Side-chain swaps in a minibinder against a phosphate-binding protein

The target was the phosphate ABC transporter substrate-binding protein from Burkholderiales, or possibly one domain of it.

Target sequence: MKKQMIATTLLLVASYTLTIADAQAEIVLVVNKANTQKLSDEQVTEIFLGKSKAFPNGAKAVPVMVDFKVDGLDAFLSARFGKSISQYRSYWSRLMFSGEGVPPQTYGSAKDVIDLVGRNPDLIGIADSSMVNDSVRVLMR

Starting binder sequence: SEEEDEEEEERYMAVAMEILLPPVNGPEEETAGDVERRQRRIRRILRIIRRIIRRIFRRIRRIRRNQ

Predicted starting complex, target first:
């Protein structure tokens, strides 16, 4: 009786801790593997907020990102751009209303973003790290 | 007030954003050029919507002045 109860409890704790370990995918910036450029935080911000259309070397930069339902995107936007999701949407609503641009295209999953960036040297992406592969290079922050 | 009208106009544009800019799912063979062409098409549509929103709010302001 006591041995079975202890074993059952240990299995539940192990299952629970395993689930917790998988819960925190990091949001990362990615570029095509062939793109070796270093970007500052400001340069990334300028691209994703529509203030720049080029990488530092002058090559075209096209921003893409995962949809806002992806966990951790709000923390990333706050840390990188100083904006909640609602402030990000308000920023782009204002720019779209003034005719100054449209926001980065969003995609339903990290796989979609990672695969696109891996096929296209012009793209820079924001996605969770779960689907990162050898076709992309992760920029820190 | 004028500030309140601008906020409401931005709310209508935010709704348009949600309708016109849904997430893309499973894009096969998409290129950077395809992304940019979609963005250009959306920009053209948003110019039309912006004109409509501005016309509606000019009419509302006119009605308010006549009361």
């Amino acid at each position: 009786m006591k041995k079975q109860m202890i074993a059952t409890t240990l299995l539940l704790v192990a299952s629970y801790t395993l689930t917790i370990a998988d819960a925190q995918a990091e949001i990362v910036l990615v570029v095509n593997k062939a793109n070796t450029q270093k970007l500052s935080d400001e340069q990334v911000t300028e691209i994703f907020l529509g203030k720049s259309k080029a990488f530092p070397n002058g090559a075209k930069a096209v921003p893409v990102m995962v949809d806002f339902k992806v966990d951790g995107l709000d923390a990333f936007l706050s840390a990188r751009f100083g904006k909640s999701i609602s402030q990000y949407r308000s920023y782009w609503s204002r720019l779209m209303f003034s005719g100054e641009g449209v926001p980065p295209q969003t995609y339903g999953s990290a796989k979609d973003v990672i695969d696109l960036v891996g096929r296209n040297p012009d793209l820079i992406g924001i996605a969770d790290s779960s689907m990162v592969n050898d076709s992309v290079r992760v920029l820190m922050r | 007030s004028e500030e309140e009208d601008e906020e409401e106009e931005e709310r209508y544009m935010a709704v348009a954003m949600e309708i016109l800019l849904p997430p893309v799912n499973g894009p096969e063979e998409e290129t950077a050029g395809d992304v940019e062409r979609r963005q250009r098409r959306i920009r053209r549509i948003l110019r039309i919507i912006r004109r409509i929103i501005r016309r509606i709010f000019r009419r509302i302001r006119r009605i308010r002045r006549n009361q």

All structures and changes in binding were predicted computationally, and none was confirmed by measurement.

(1) The binder was altered by methionine in place of Glu9, in its first helix, and its predicted grip on the target was thereby tightened. Both side chains lay against the target's Phe97, but an uncharged, flexible methionine probably suited that aromatic ring better than a carboxylate did. Elsewhere, the binder's Met17 shifted from target Arg89 to Ser93. This mutant became the current lead.

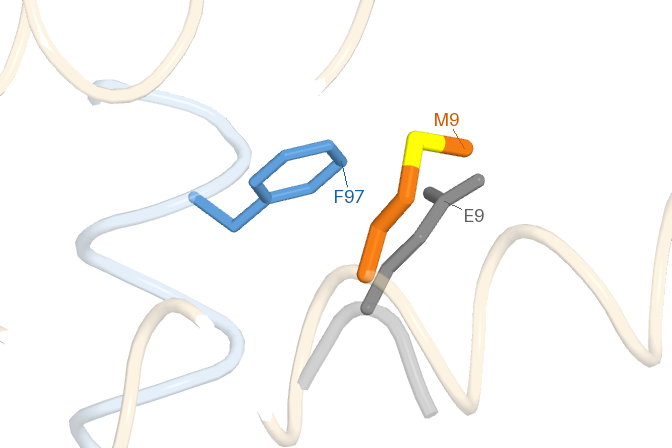
Methionine (orange) in place of Glu9 (gray), beside the target's Phe97 (blue). In every panel, a dashed line is a polar contact in that particular model; the text counts only contacts that most of the models share.

(2) With glutamate in place of Met17, also in the first helix, the mutant was computed to bind worse than the current lead. Methionine had rested on the target's Trp92, Ser93 and Met96; glutamate kept Met96 and hydrogen-bonded to Ser93, but left Trp92. The new bond apparently did not repay the cost of bringing a charge onto a largely nonpolar surface. Met17 was retained.

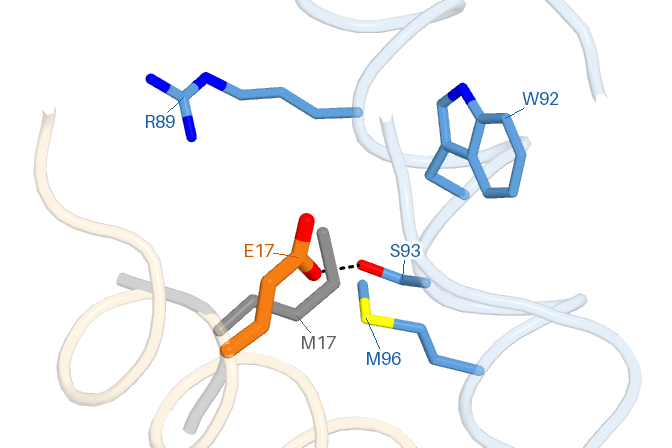
Glutamate in place of Met17, with target Arg89, Trp92, Ser93 and Met96.

(3) Glycine in place of Ala14, in the same helix, was flagged as probably tighter than the current lead, and was carried forward. Either residue only grazed the target's Ser93, and the binder lost contacts from Met13 to Ser93 and from the Glu28 backbone to target Arg119. Since glycine also tends to destabilize helices, the gain had no evident explanation.

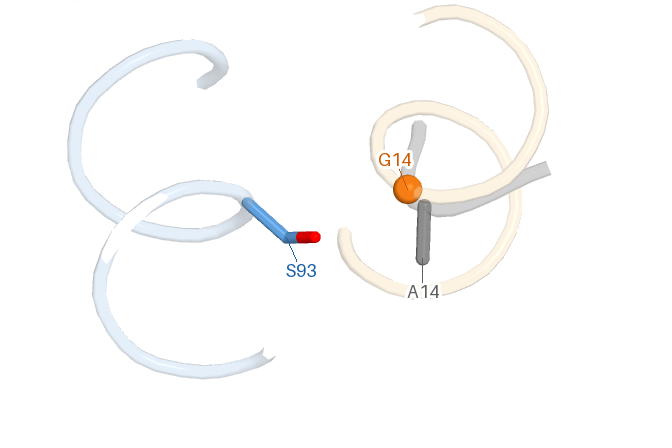
Glycine in place of Ala14, near target Ser93.

(4) Histidine in place of Arg38, in the second helix, probably left the binder holding the target less tightly. Arginine had scarcely reached the target's Gln105 and Tyr107, whereas histidine hydrogen-bonded to Gln105, and the binder's Gly14 backbone gained a bond to target Ser93. These added contacts did not account for the decline, and the swap was discarded.

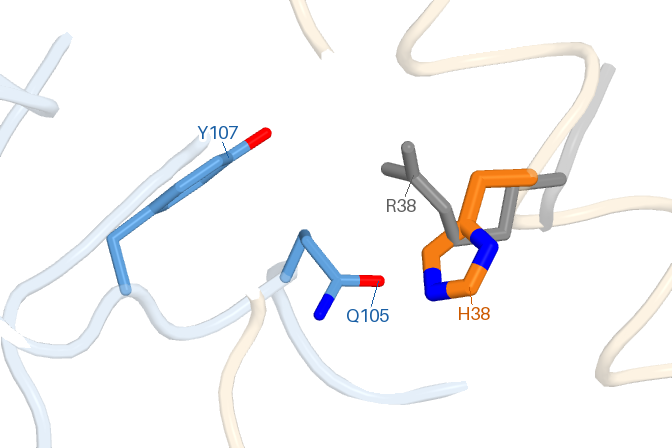
Histidine in place of Arg38, near target Gln105 and Tyr107.

(5) The first helix was altered by isoleucine in place of Glu10, which strengthened the modelled grip. Glutamate had lain against the target's Arg94 and Phe97; isoleucine kept both and added Ser93, while the binder's Glu7 formed a salt bridge with Arg94. A branched hydrocarbon plausibly fitted better between the aromatic ring and the aliphatic stem of the arginine. The mutant became the current lead.

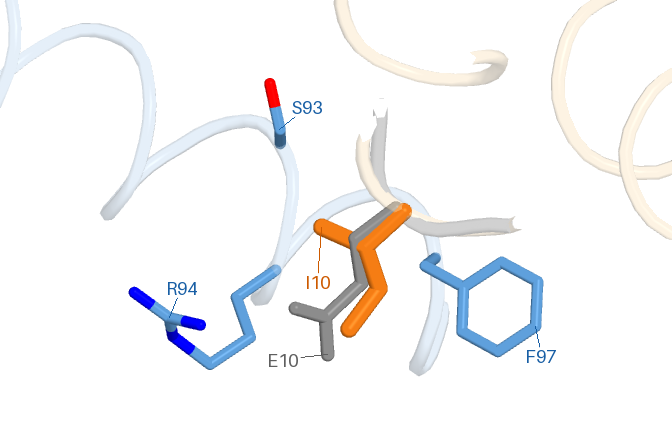
Isoleucine in place of Glu10, with target Ser93, Arg94 and Phe97.

(6) Against the current lead, phenylalanine in place of Leu21, in the binder's loop, gave better predicted binding and was adopted. Leucine had touched the target's Met96, Val102 and Pro103, yet phenylalanine made no lasting contact with the target. The binder's Ile42 came to rest on Val102, although Met17 left target Trp92 and the loop gave up backbone hydrogen bonds to Gln105 and Arg119. Any benefit may have been indirect, through repacking of the binder, but the contacts did not establish this.

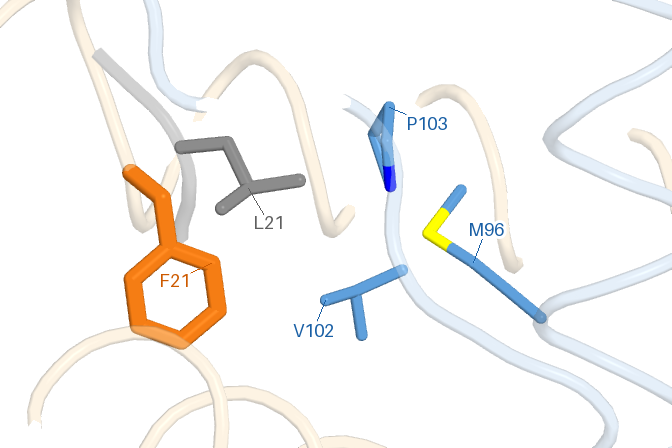
Phenylalanine in place of Leu21, with target Met96, Val102 and Pro103.

(7) Isoleucine in place of Arg43, in the second helix, was flagged as probably indistinguishable from the current lead. Arginine had skirted the target's loop from Gly99 to Val102, and isoleucine settled against Val102. That valine already had binder Gln39 and Ile42 as partners, so further nonpolar contact perhaps added little. The swap was not kept.

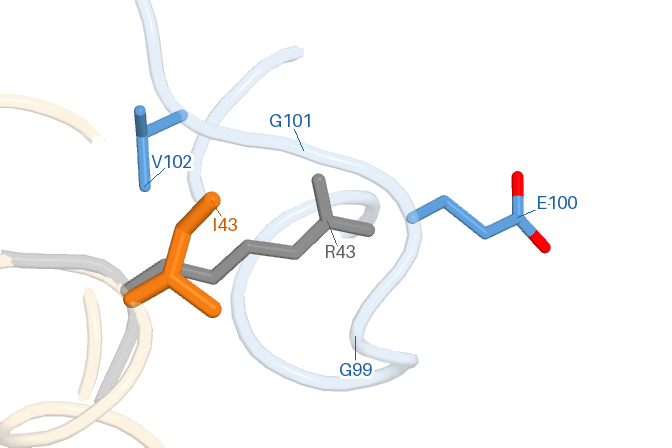
Isoleucine in place of Arg43, beside target Gly99, Glu100, Gly101 and Val102.

(8) Lysine in place of Asn25, in the loop, probably left binding just as tight. Both residues merely brushed the target's Gly108 and Asp112, and the added positive charge formed no salt bridge with the aspartate. The binder's Glu30 also stopped packing against target Tyr107, at no apparent cost. Asn25 remained.

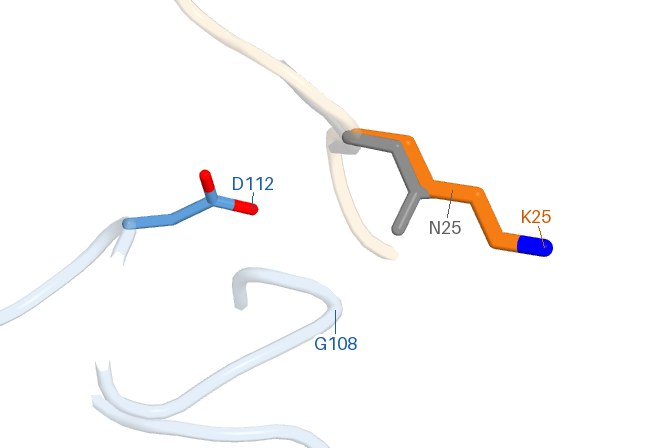
Lysine in place of Asn25, near target Gly108 and Asp112.

(9) When the second helix was altered by tyrosine in place of Arg50, the computed grip stayed about as it was. Arginine had both leaned on the target's Phe97 and hydrogen-bonded to its backbone. Tyrosine preserved only the packing, and the binder lost packing from Arg54 to Phe97 and from Glu30 to target Tyr107. Contact between the two rings may have offset these losses. Arginine was retained.

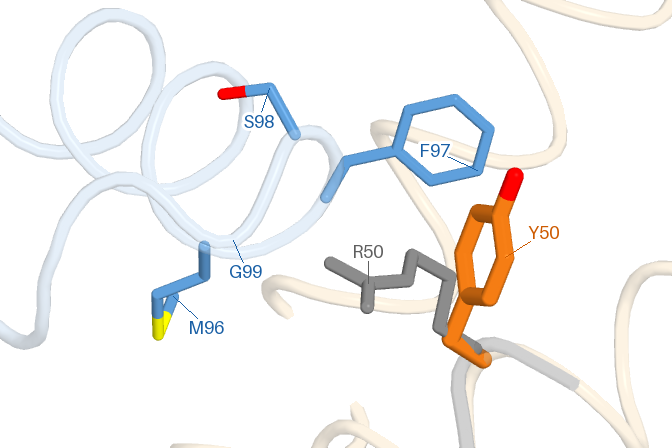
Tyrosine in place of Arg50, with target Met96, Phe97, Ser98 and Gly99.

(10) The mutant with glutamine in place of Glu28, in the loop, was predicted to be equivalent to the current lead, and was set aside. Glutamate had bonded to the target's Arg119 through its backbone, whereas glutamine had no persistent partner; the binder's Ala32 meanwhile reached target Asp122. Neither the charge nor the backbone bond at this position seemed essential.

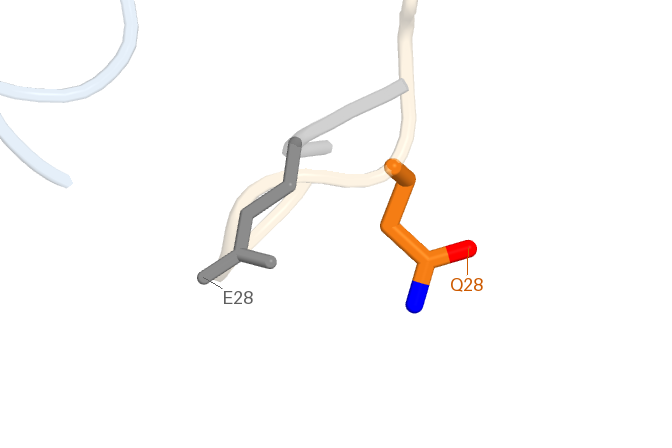
Glutamine in place of Glu28, with the old binder laid onto the new pose and no target residue close enough to be drawn.

(11) Histidine in place of Leu46, in the second helix, was flagged as probably far looser than the current lead. Like leucine, it lay against the target's Met96, and it added a hydrogen bond to that residue's backbone. However, the binder's Met13 lost contact with Met96, and its Met17 with target Pro103. The polar, flat ring seemingly disturbed a nonpolar cluster worth much more than the new bond. Leu46 was retained.

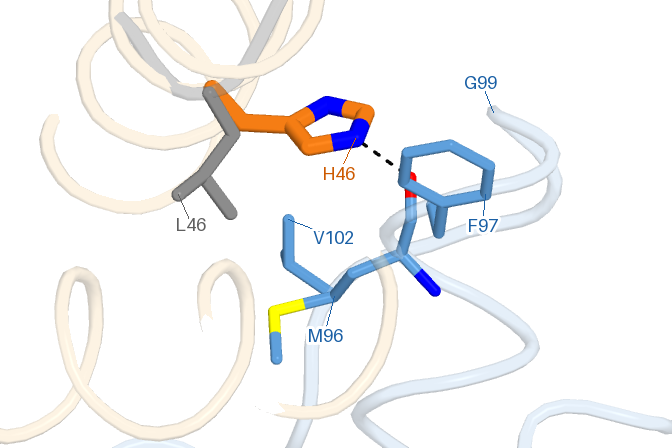
Histidine in place of Leu46, with target Met96, Phe97, Gly99 and Val102.

(12) Tyrosine in place of Val24, in the loop, probably left the binder holding the target about as firmly. Both residues packed against the target's Gln105 and Tyr107 and paired backbone to backbone with Thr106. With tyrosine, the backbone bond to target Gly108 disappeared, as did contacts from binder Gly26 to Asp112 and from Pro27 to Tyr107 and Asp112. The larger ring may have compensated for this loosening, but it was not carried forward.

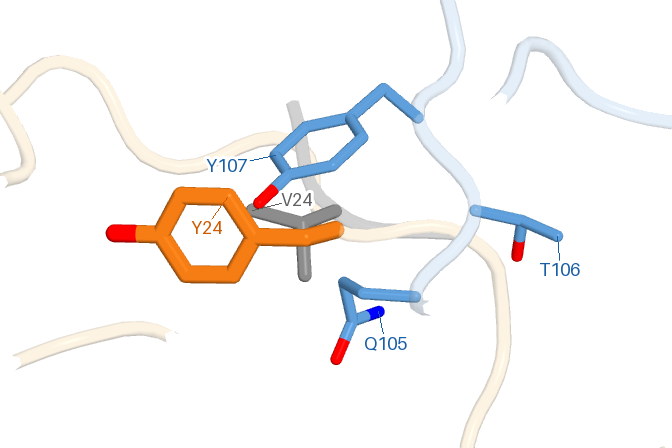
Tyrosine in place of Val24, with target Gln105, Thr106 and Tyr107.

(13) The first helix was altered by arginine in place of Glu7, and the predicted grip was essentially unchanged. The salt bridge to the target's Arg94 vanished, and arginine found no stable partner. The ion pair had presumably contributed little, as is common where water competes for the charges. Glu7 stayed.

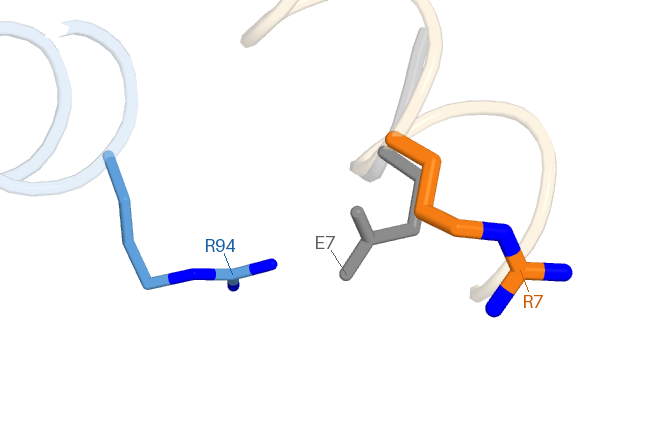
Arginine in place of Glu7, near target Arg94.

(14) Compared with the current lead, aspartate in place of Pro27, in the loop, gave equivalent computed binding. Proline had rested on the target's Tyr107 and Asp112, while aspartate instead made a backbone hydrogen bond to Arg119. This part of the loop appeared able to trade one contact for another. Proline was kept.

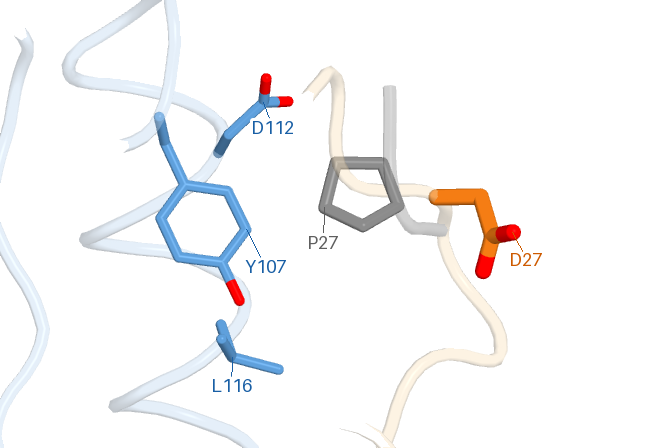
Aspartate in place of Pro27, with target Tyr107, Asp112 and Leu116.

(15) Serine in place of Thr31, at the end of the loop, was flagged as probably no different from the current lead, and was not adopted. Both small hydroxyl residues sat at the fringe of the target's Asn120, so the missing methyl group likely had little role in the interface.

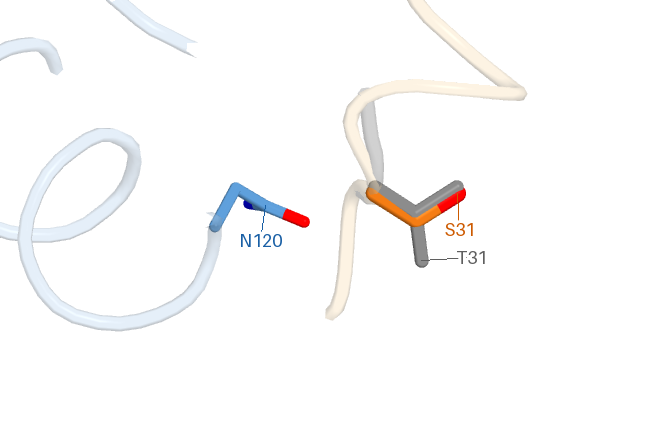
Serine in place of Thr31, near target Asn120.

(16) Arginine in place of Glu18, in the first helix, probably left binding about as tight. The side chain still lay against the target's Arg89, but a salt bridge gave way to two like charges in proximity. Elsewhere, the binder's Ala32 shifted its packing from target Asn120 to Asp122. Tolerance of this reversal suggested that the ion pair mattered little. The current lead was unchanged.

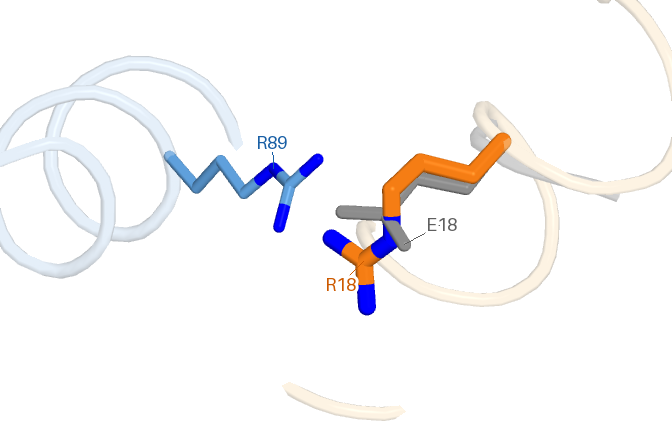
Arginine in place of Glu18, beside target Arg89.

The best design overall was mutant 6, which combined Met9, Ile10, Gly14 and Phe21. It was predicted to bind far better than the starting binder, with a confidently modelled interface.

Final binder sequence: SEEEDEEEMIRYMGVAMEILFPPVNGPEEETAGDVERRQRRIRRILRIIRRIIRRIFRRIRRIRRNQ

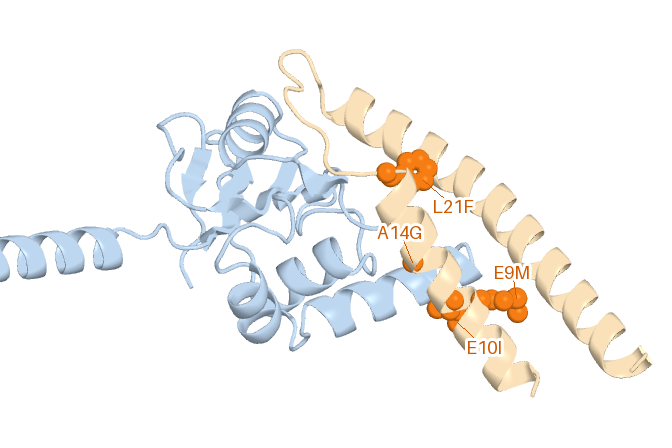
The final complex, with the target pale blue, the binder pale orange and the side chains that differ from the start as orange spheres.

Taken together, the predictions favored nonpolar cover for the target's Met96 and Phe97: methionine at binder positions 9 and 17, isoleucine at 10 and leucine at 46, alongside the unvaried Met13. Glycine at 14 and phenylalanine at 21 were also favored, for unclear reasons. The binder's loop held a second site, where position 24 paired its backbone with target Thr106 and accepted either valine or tyrosine against Gln105 and Tyr107. Binder Pro23, Glu30, Val35, Glu36 and Gln39 extended the interface, but their side-chain preferences went untested.

The predictions were indifferent to the swaps tried at binder positions 7, 18, 25, 27, 28, 31, 43 and 50, including those that removed salt bridges to target Arg89 and Arg94. They disfavored histidine at 38, glutamate at 17 and, above all, histidine at 46. Each of these three made a new hydrogen bond yet weakened predicted binding, so the models argued against pursuing such bonds, especially at the expense of the nonpolar packing around the target's Met96.